# Designing a minibinder against a Mycetocola head-tail adaptor protein

The target was a head-tail adaptor protein from Mycetocola, possibly just one domain of it.

Target sequence: MTRRVSETADWFRFVSGGEDPHGQPIGSFAPAAPLPVLAVEEMTSTQPRTPGHDRLIRTATVYVPADSELSVHDRVSLRGRTYAVESEPRSWWHPSMGPMGMVVDLRHVQG

The starting binder was a helical miniprotein of 81 residues.

Starting sequence: SFSEKEIEEIESELRKILKRFGVEASEEDIRIAALSLAKHFPNLKEVKDFLKEIVSEAEKRTSSAAKAFVQALFEAIVLKL

In silico complex, binder last:
Amino acid sequence: MTRRVSETADWFRFVSGGEDPHGQPIGSFAPAAPLPVLAVEEMTSTQPRTPGHDRLIRTATVYVPADSELSVHDRVSLRGRTYAVESEPRSWWHPSMGPMGMVVDLRHVQG
Amino acid sequence: SFSEKEIEEIESELRKILKRFGVEASEEDIRIAALSLAKHFPNLKEVKDFLKEIVSEAEKRTSSAAKAFVQALFEAIVLKL
Repeated sequence: MTRRVSETADWFRFVSGGEDPHGQPIGSFAPAAPLPVLAVEEMTSTQPRTPGHDRLIRTATVYVPADSELSVHDRVSLRGRTYAVESEPRSWWHPSMGPMGMVVDLRHVQG
Repeated sequence: SFSEKEIEEIESELRKILKRFGVEASEEDIRIAALSLAKHFPNLKEVKDFLKEIVSEAEKRTSSAAKAFVQALFEAIVLKL
């Protein structure tokens, strides 16, 4: 990236080591690499479990350049929090402008 | 191709949108974005239609989500020059 962006996050690429007996990915994370960030919205919501016993869920939506290489299971450290990439990043595109960027849903990871 | 007056008009429209949604940008970046739009669209009408679409989409969101959306669009436009 030759142009300065307003914010840069740390990207930790997930390196697969296969799957456990239940089909869940196992592996490790590559060293931090810079991730240009076009915009961020951080959110807190509640997930009802029982009446009066809600759980706080911290998420973020980040917009990244169209050539970014994030994928599901990667982690992103942003504004003092580490997030997991929750789902496949969604590309957004315009007929006249071409690829515009990707929208990435992140969920805060404890510890 | 776009005249200097048309570029200035695109800059003016961008400033209005950025101010409306609370997005900060330098005058240098606003000029870059206007030139980028002029590069990718055939005429001023199509640029204005695109900007109207951005505003319409932003208006469907909460104010914090709208700000992030408009900022992301602006930064992406800048990167396309």

The site on the target comprised strand residues, including Ser6, Leu38 to Glu41, Tyr63, Trp92, His94 and Met97 to Met100, and loop residues such as Arg3 to Val5. The binder met it mainly with helix 4, supported by helices 2 and 3 and a loop. All structures and effects on binding described here were computed predictions, plausible perhaps, but not measured.

Each step made one or two replacements in the current lead, the best binder up to that point.

## Step 1: Phe69Tyr

Phe69, in helix 4, only grazed the target's Tyr63. With tyrosine there, the design scored above the start and became the current lead. The new ring touched Tyr63 just as lightly, so the contacts did not explain the gain.

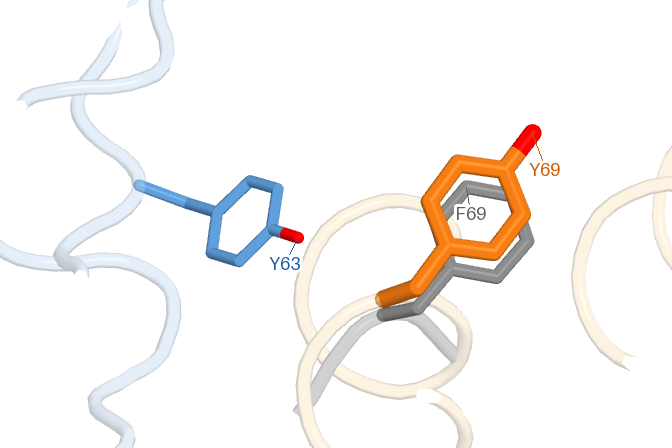
Phe69Tyr beside target Tyr63, with the old side chain gray, the new one orange and target residues blue. Only one of the repeated predictions is pictured each time, with dashes for its possible hydrogen bonds; only those that persist from model to model count as bonds in the text.

## Step 2: Ser36Tyr and Ala65Asn

Ser36 in helix 2 brushed target Met97, while the backbone of Ala65 in helix 4 hydrogen-bonded to target Glu41. The pair scored far below the current lead and was dropped. Tyr36 lay against Met97 and Asn65 against Glu41, but the hydrogen bonds from binder positions 64 and 65 to Glu41 vanished. Added packing apparently did not compensate.

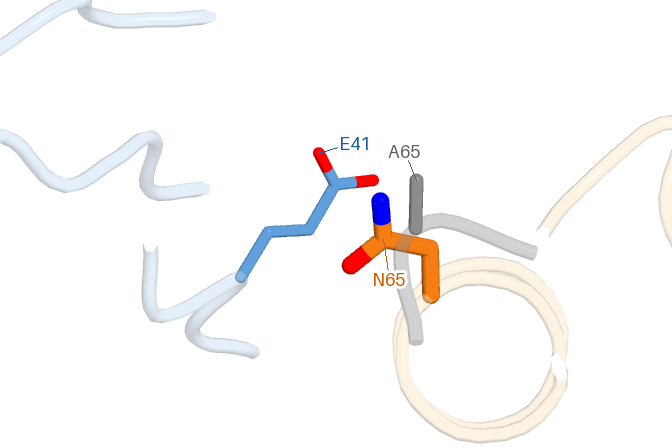
Ala65Asn with target Glu41.

## Step 3: Ala65Arg and Gln71Trp

Ala65 bonded to target Glu41 through its backbone, and Gln71, also in helix 4, bonded to the backbone of target Leu38 and rested on Ala39. This variant was far inferior by the score. Arg65 formed a salt bridge with Glu41 and Trp71 leaned on target Ser6, but both original hydrogen bonds were gone, which may have mattered more.

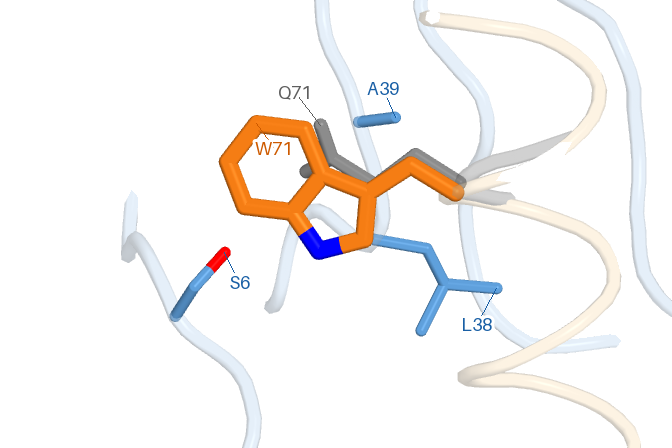
Gln71Trp with target Ser6, Leu38 and Ala39.

## Step 4: Ala72Thr and Ala76Ser

These alanines, a turn apart in helix 4, sat against target Tyr63 and Met100 respectively. Replacing both was expected to hurt greatly. Thr72 reached target Leu38, Tyr63 and Trp92, and Ser76 bonded to the Met100 backbone, while binder Ala65 lost its bond to Glu41. Hydroxyl groups are costly to bury and may have suited this largely nonpolar patch poorly.

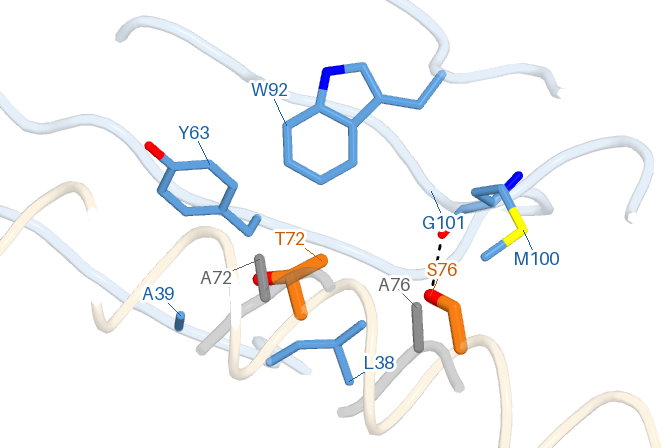
Ala72Thr and Ala76Ser with target Leu38, Tyr63, Trp92 and Met100.

## Step 5: Ile77Lys

Ile77 in helix 4 lay against target Met97. The lysine variant scored far below the current lead. Lys77 still touched Met97, but binder Lys80 lost both its packing and its hydrogen bond there. A charge probably fitted badly in the hydrophobic cluster around that methionine.

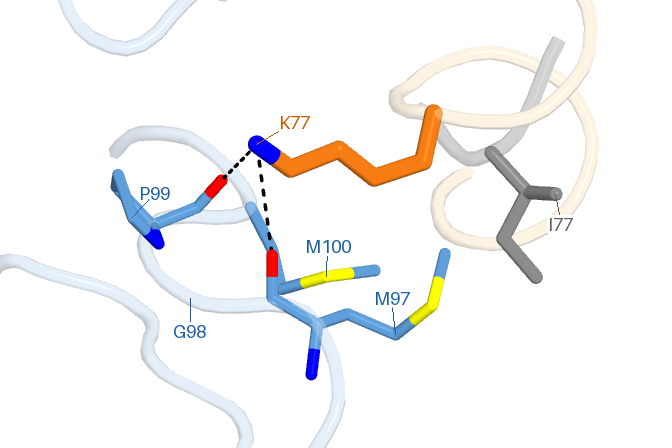
Ile77Lys with target Met97 through Met100.

## Step 6: Asp29Thr and Ala68Pro

Asp29 in helix 2 formed a salt bridge with target Arg4, and Ala68 in helix 4 skimmed target Ala39 to Glu41 and Tyr63. By the score, the double replacement was inferior. Thr29 found no lasting partner, and although Pro68 met Glu41, binder Ser64 and Ala65 no longer bonded to it. The missing charge or a proline-distorted helix could have been responsible.

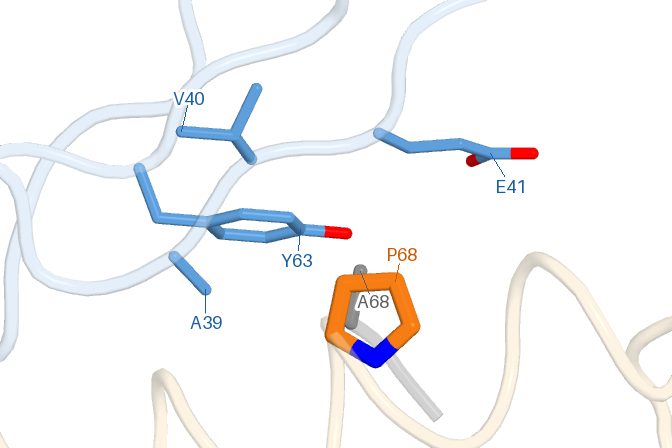
Ala68Pro with target Ala39, Val40, Glu41 and Tyr63.

## Step 7: Phe41Leu and Ala72Ile

The binder's loop residue Phe41 covered target His94, Ser96 and Met97, while Ala72 faced target Tyr63. The result scored far below the current lead. The binder could not be placed reliably, leaving no new contacts to interpret. Losing the aromatic ring or crowding position 72 were both plausible causes.

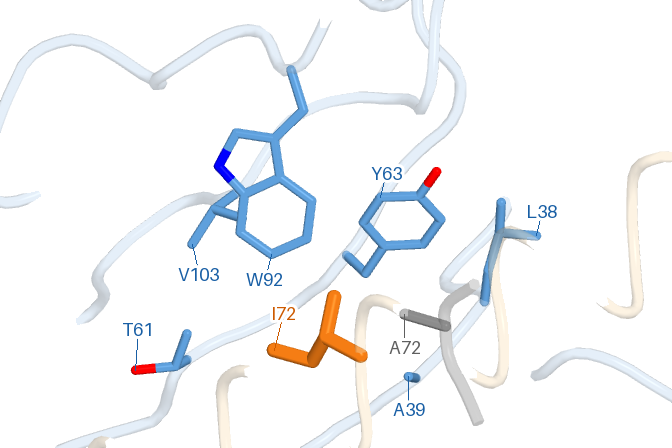
Ala72Ile with target Leu38, Tyr63 and Trp92.

## Step 8: Glu28His

Glu28 in helix 2 made only glancing contact with target Arg4. Histidine scored about level with it, and the current lead stayed. His28 rested against target Met1, a peripheral contact that seemed to add little.

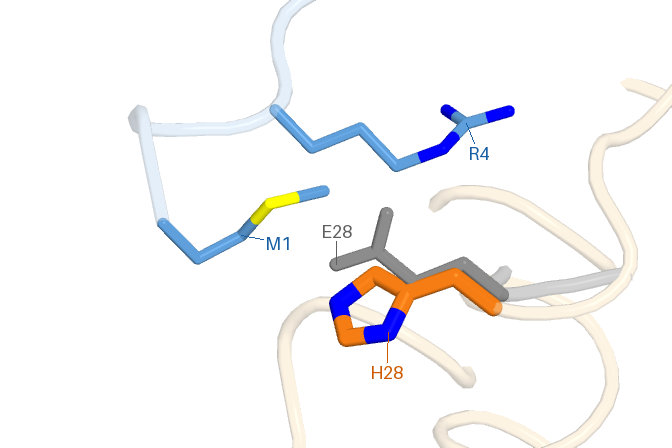
Glu28His with target Met1 and Arg4.

## Step 9: Val78Trp

Val78 in helix 4 lightly touched target Arg4. Tryptophan was expected neither to help nor to hurt, and was not kept. Its ring lay along target Arg3 and Arg4, and binder Glu24, Phe74 and Glu75 also gained contacts with Arg4. This edge evidently had room for bulk without rewarding it.

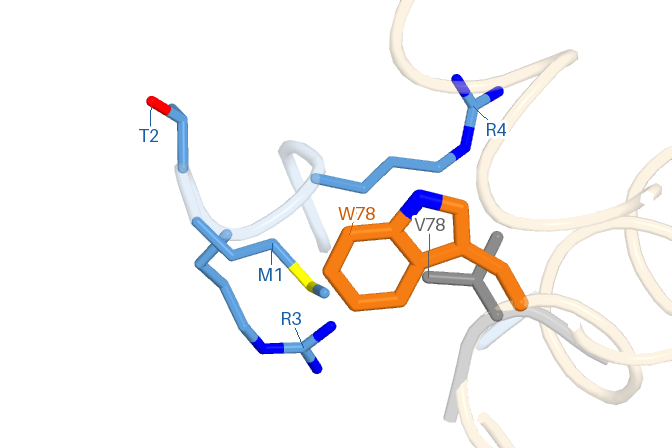
Val78Trp with target Arg3 and Arg4.

## Step 10: Ala76Phe

Ala76 nestled against target Met100. Phenylalanine proved inferior by the score, even though it reached target Leu38, Tyr63, Trp92, Met100 and Gly101. The ring may have been too large for a spot where the helix approached closely: more contacts need not mean a better fit.

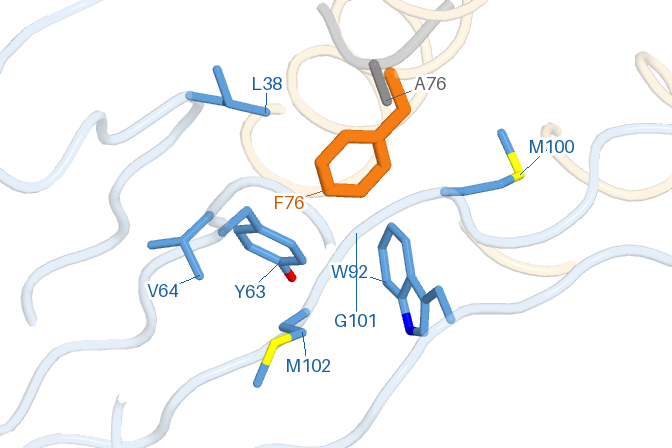
Ala76Phe with target Leu38, Tyr63, Trp92, Met100 and Gly101.

## Step 11: Ala72Glu and Lys80Met

Ala72 touched target Tyr63, and Lys80 in helix 4 lay along target Met97, hydrogen-bonding to the backbone there and at Pro99. Together the replacements were expected to hurt badly. No dependable binding arrangement emerged. Glutamate would have brought charge into a nonpolar patch, and methionine lacks lysine's hydrogen-bonding amine, so either could have been at fault.

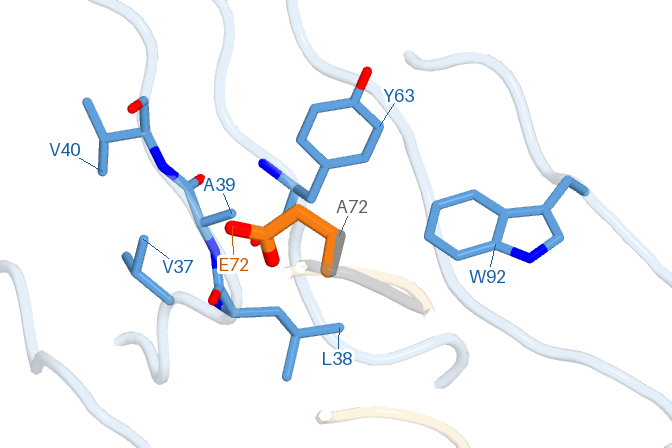
Ala72Glu, laid onto the earlier design's pose, with target Leu38, Tyr63 and Trp92.

## Step 12: Phe50His and Ala76Thr

Phe50 in helix 3 rested on target His94, and Ala76 on target Met100. This combination scored far below the current lead. Both new residues kept those contacts and added hydrogen bonds, His50 to His94 and Thr76 to the Met100 backbone. The bonds perhaps failed to repay the cost of removing water from polar groups.

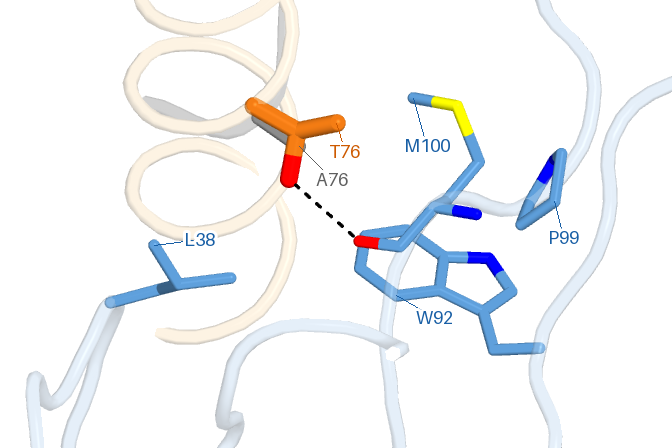
Ala76Thr with target Leu38, Trp92, Pro99 and Met100.

## Step 13: Leu73Gln and Glu75Tyr

In helix 4, Leu73 touched target Trp92 and Glu75 touched target Leu38. The variant was superior by the score and became the current lead. Gln73 stayed against Trp92, while Tyr75 spread across target Arg4, Val5, Ser6 and Leu38. Binder Glu28 and Ile32 also closed on Arg4, and binder Leu37 on Met97. The ring's broad coverage was a plausible reason, but neither replacement was tested alone.

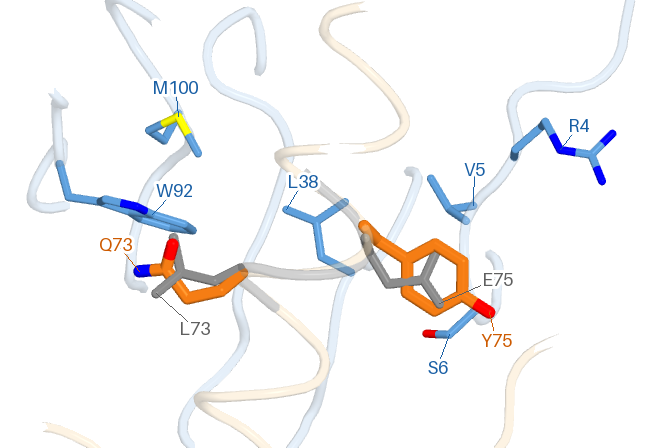
Glu75Tyr and Leu73Gln with target Arg4, Val5, Ser6, Leu38 and Trp92.

## Step 14: Asp29Glu and Ala68Gly

Asp29 still paired with target Arg4, and Ala68 still skimmed the target's Glu41 strand and Tyr63. Changing them was expected to hurt. Glu29 kept the charge but not the salt bridge, Gly68 made only faint contact, and binder Ser64 let go of Glu41. Side-chain length may have mattered at position 29, or glycine may have loosened the helix.

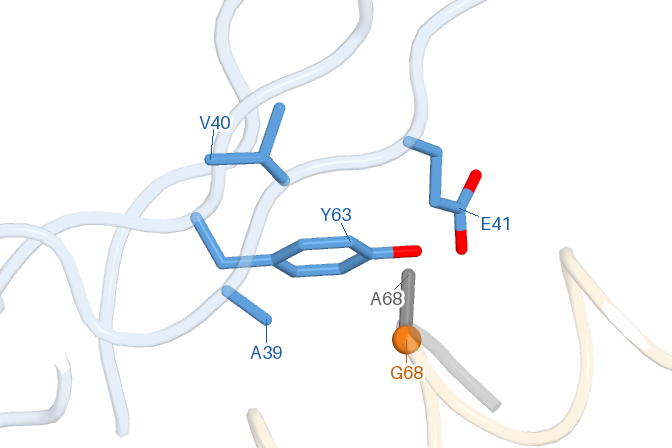
Ala68Gly with target Ala39, Glu41 and Tyr63.

## Step 15: Tyr69Phe

Tyr69 grazed target Tyr63, and this replacement restored the starting residue. It scored on a par with the current lead, so tyrosine was retained. Phe69 made the same faint contact. The advantage seen in step 1 therefore seemed fragile, or dependent on the surrounding sequence.

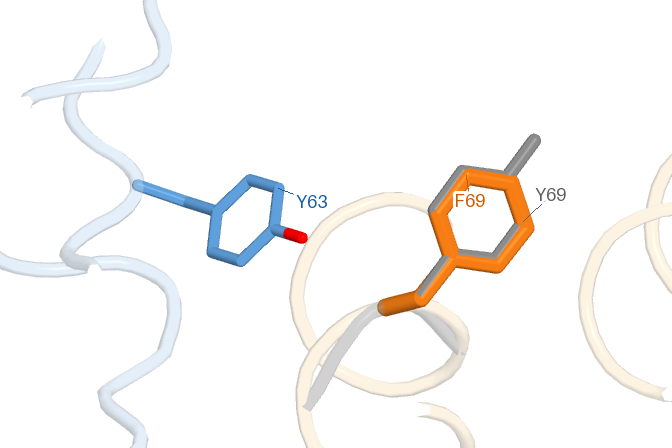
Tyr69Phe with target Tyr63.

## Step 16: Gln71Met and Ala72Val

Gln71 now hydrogen-bonded to target Ser6 as well as the Leu38 backbone and rested on Ala39, while Ala72 met target Tyr63. By the score, the pair was far inferior. Met71 lost both bonds, Val72 touched target Tyr63 and Trp92, and binder Ser64 parted from Glu41. Lost polar anchoring, crowding or both may have shifted the helix.

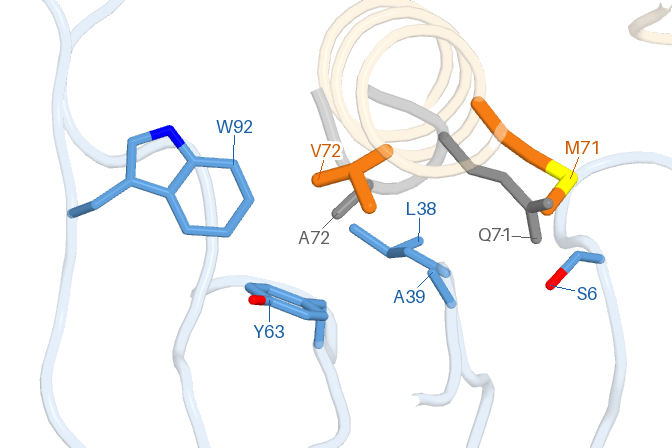
Ala72Val and Gln71Met with target Ser6, Leu38, Ala39, Tyr63 and Trp92.

## Step 17: Leu37Val

Leu37 in helix 2 lay against target Met97. Valine scored much the same and was not adopted. It preserved the contact, suggesting that either hydrophobic side chain would serve.

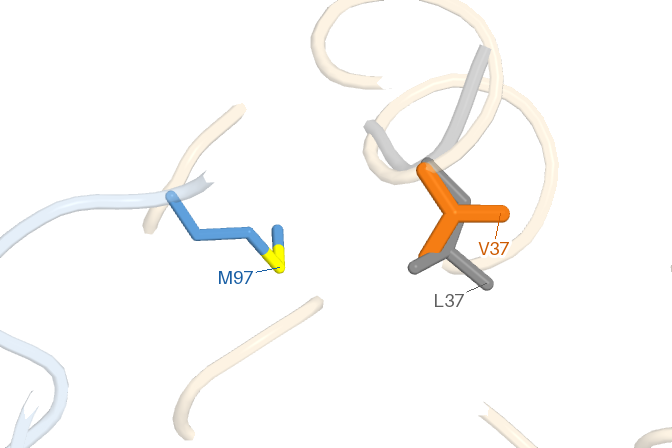
Leu37Val with target Met97.

## The resulting design

The best design was that of step 13, carrying Phe69Tyr, Leu73Gln and Glu75Tyr. It scored far above the start, and its interface was predicted with confidence.

Final sequence: SFSEKEIEEIESELRKILKRFGVEASEEDIRIAALSLAKHFPNLKEVKDFLKEIVSEAEKRTSSAAKAYVQAQFYAIVLKL

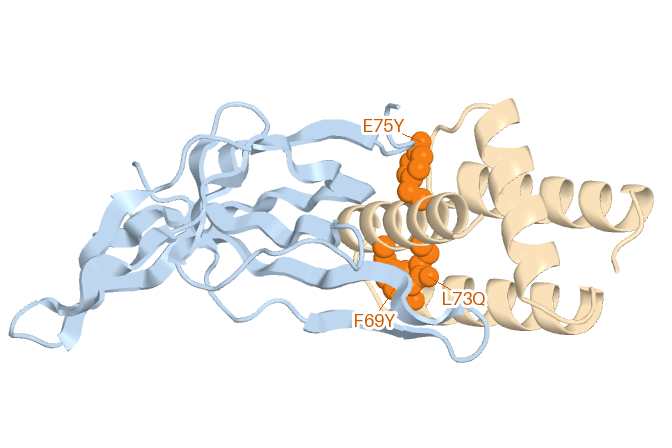
The final complex, with the target pale blue, the binder pale orange and side chains that differ from the start as orange spheres.

## What this target wants from a binder

The predictions favored a closely seated helix 4, with alanine at binder positions 72 and 76 facing target Tyr63, Trp92 and Met100. Every larger or more polar residue tried there belonged to a variant that scored lower, although only Ala76Phe was tested alone. Beside these, they favored Tyr75, spanning target Arg4 to Ser6 and Leu38, in combination with Gln73 against Trp92.

Around target His94 and Met97, the favored designs kept hydrophobic side chains: the binder's aromatic Phe41 and Phe50, its Ile77, and leucine or valine at 37. They also kept polar anchors, from binder Ser64 and the Ala65 backbone to target Glu41, Gln71 to target Ser6 and the Leu38 backbone, Lys80 to the target backbone at Met97 and Pro99, and Asp29 to target Arg4. Evidence for these anchors came from paired replacements, so their individual worth remained uncertain.

Binder positions 28 and 78 tolerated the replacements tried, and 69 accepted either aromatic residue. The predictions argued against lysine at 77, bulk at 76 and, more tentatively, anything larger than alanine at 72, proline or glycine at 68, and extra contacts gained at the expense of existing hydrogen bonds.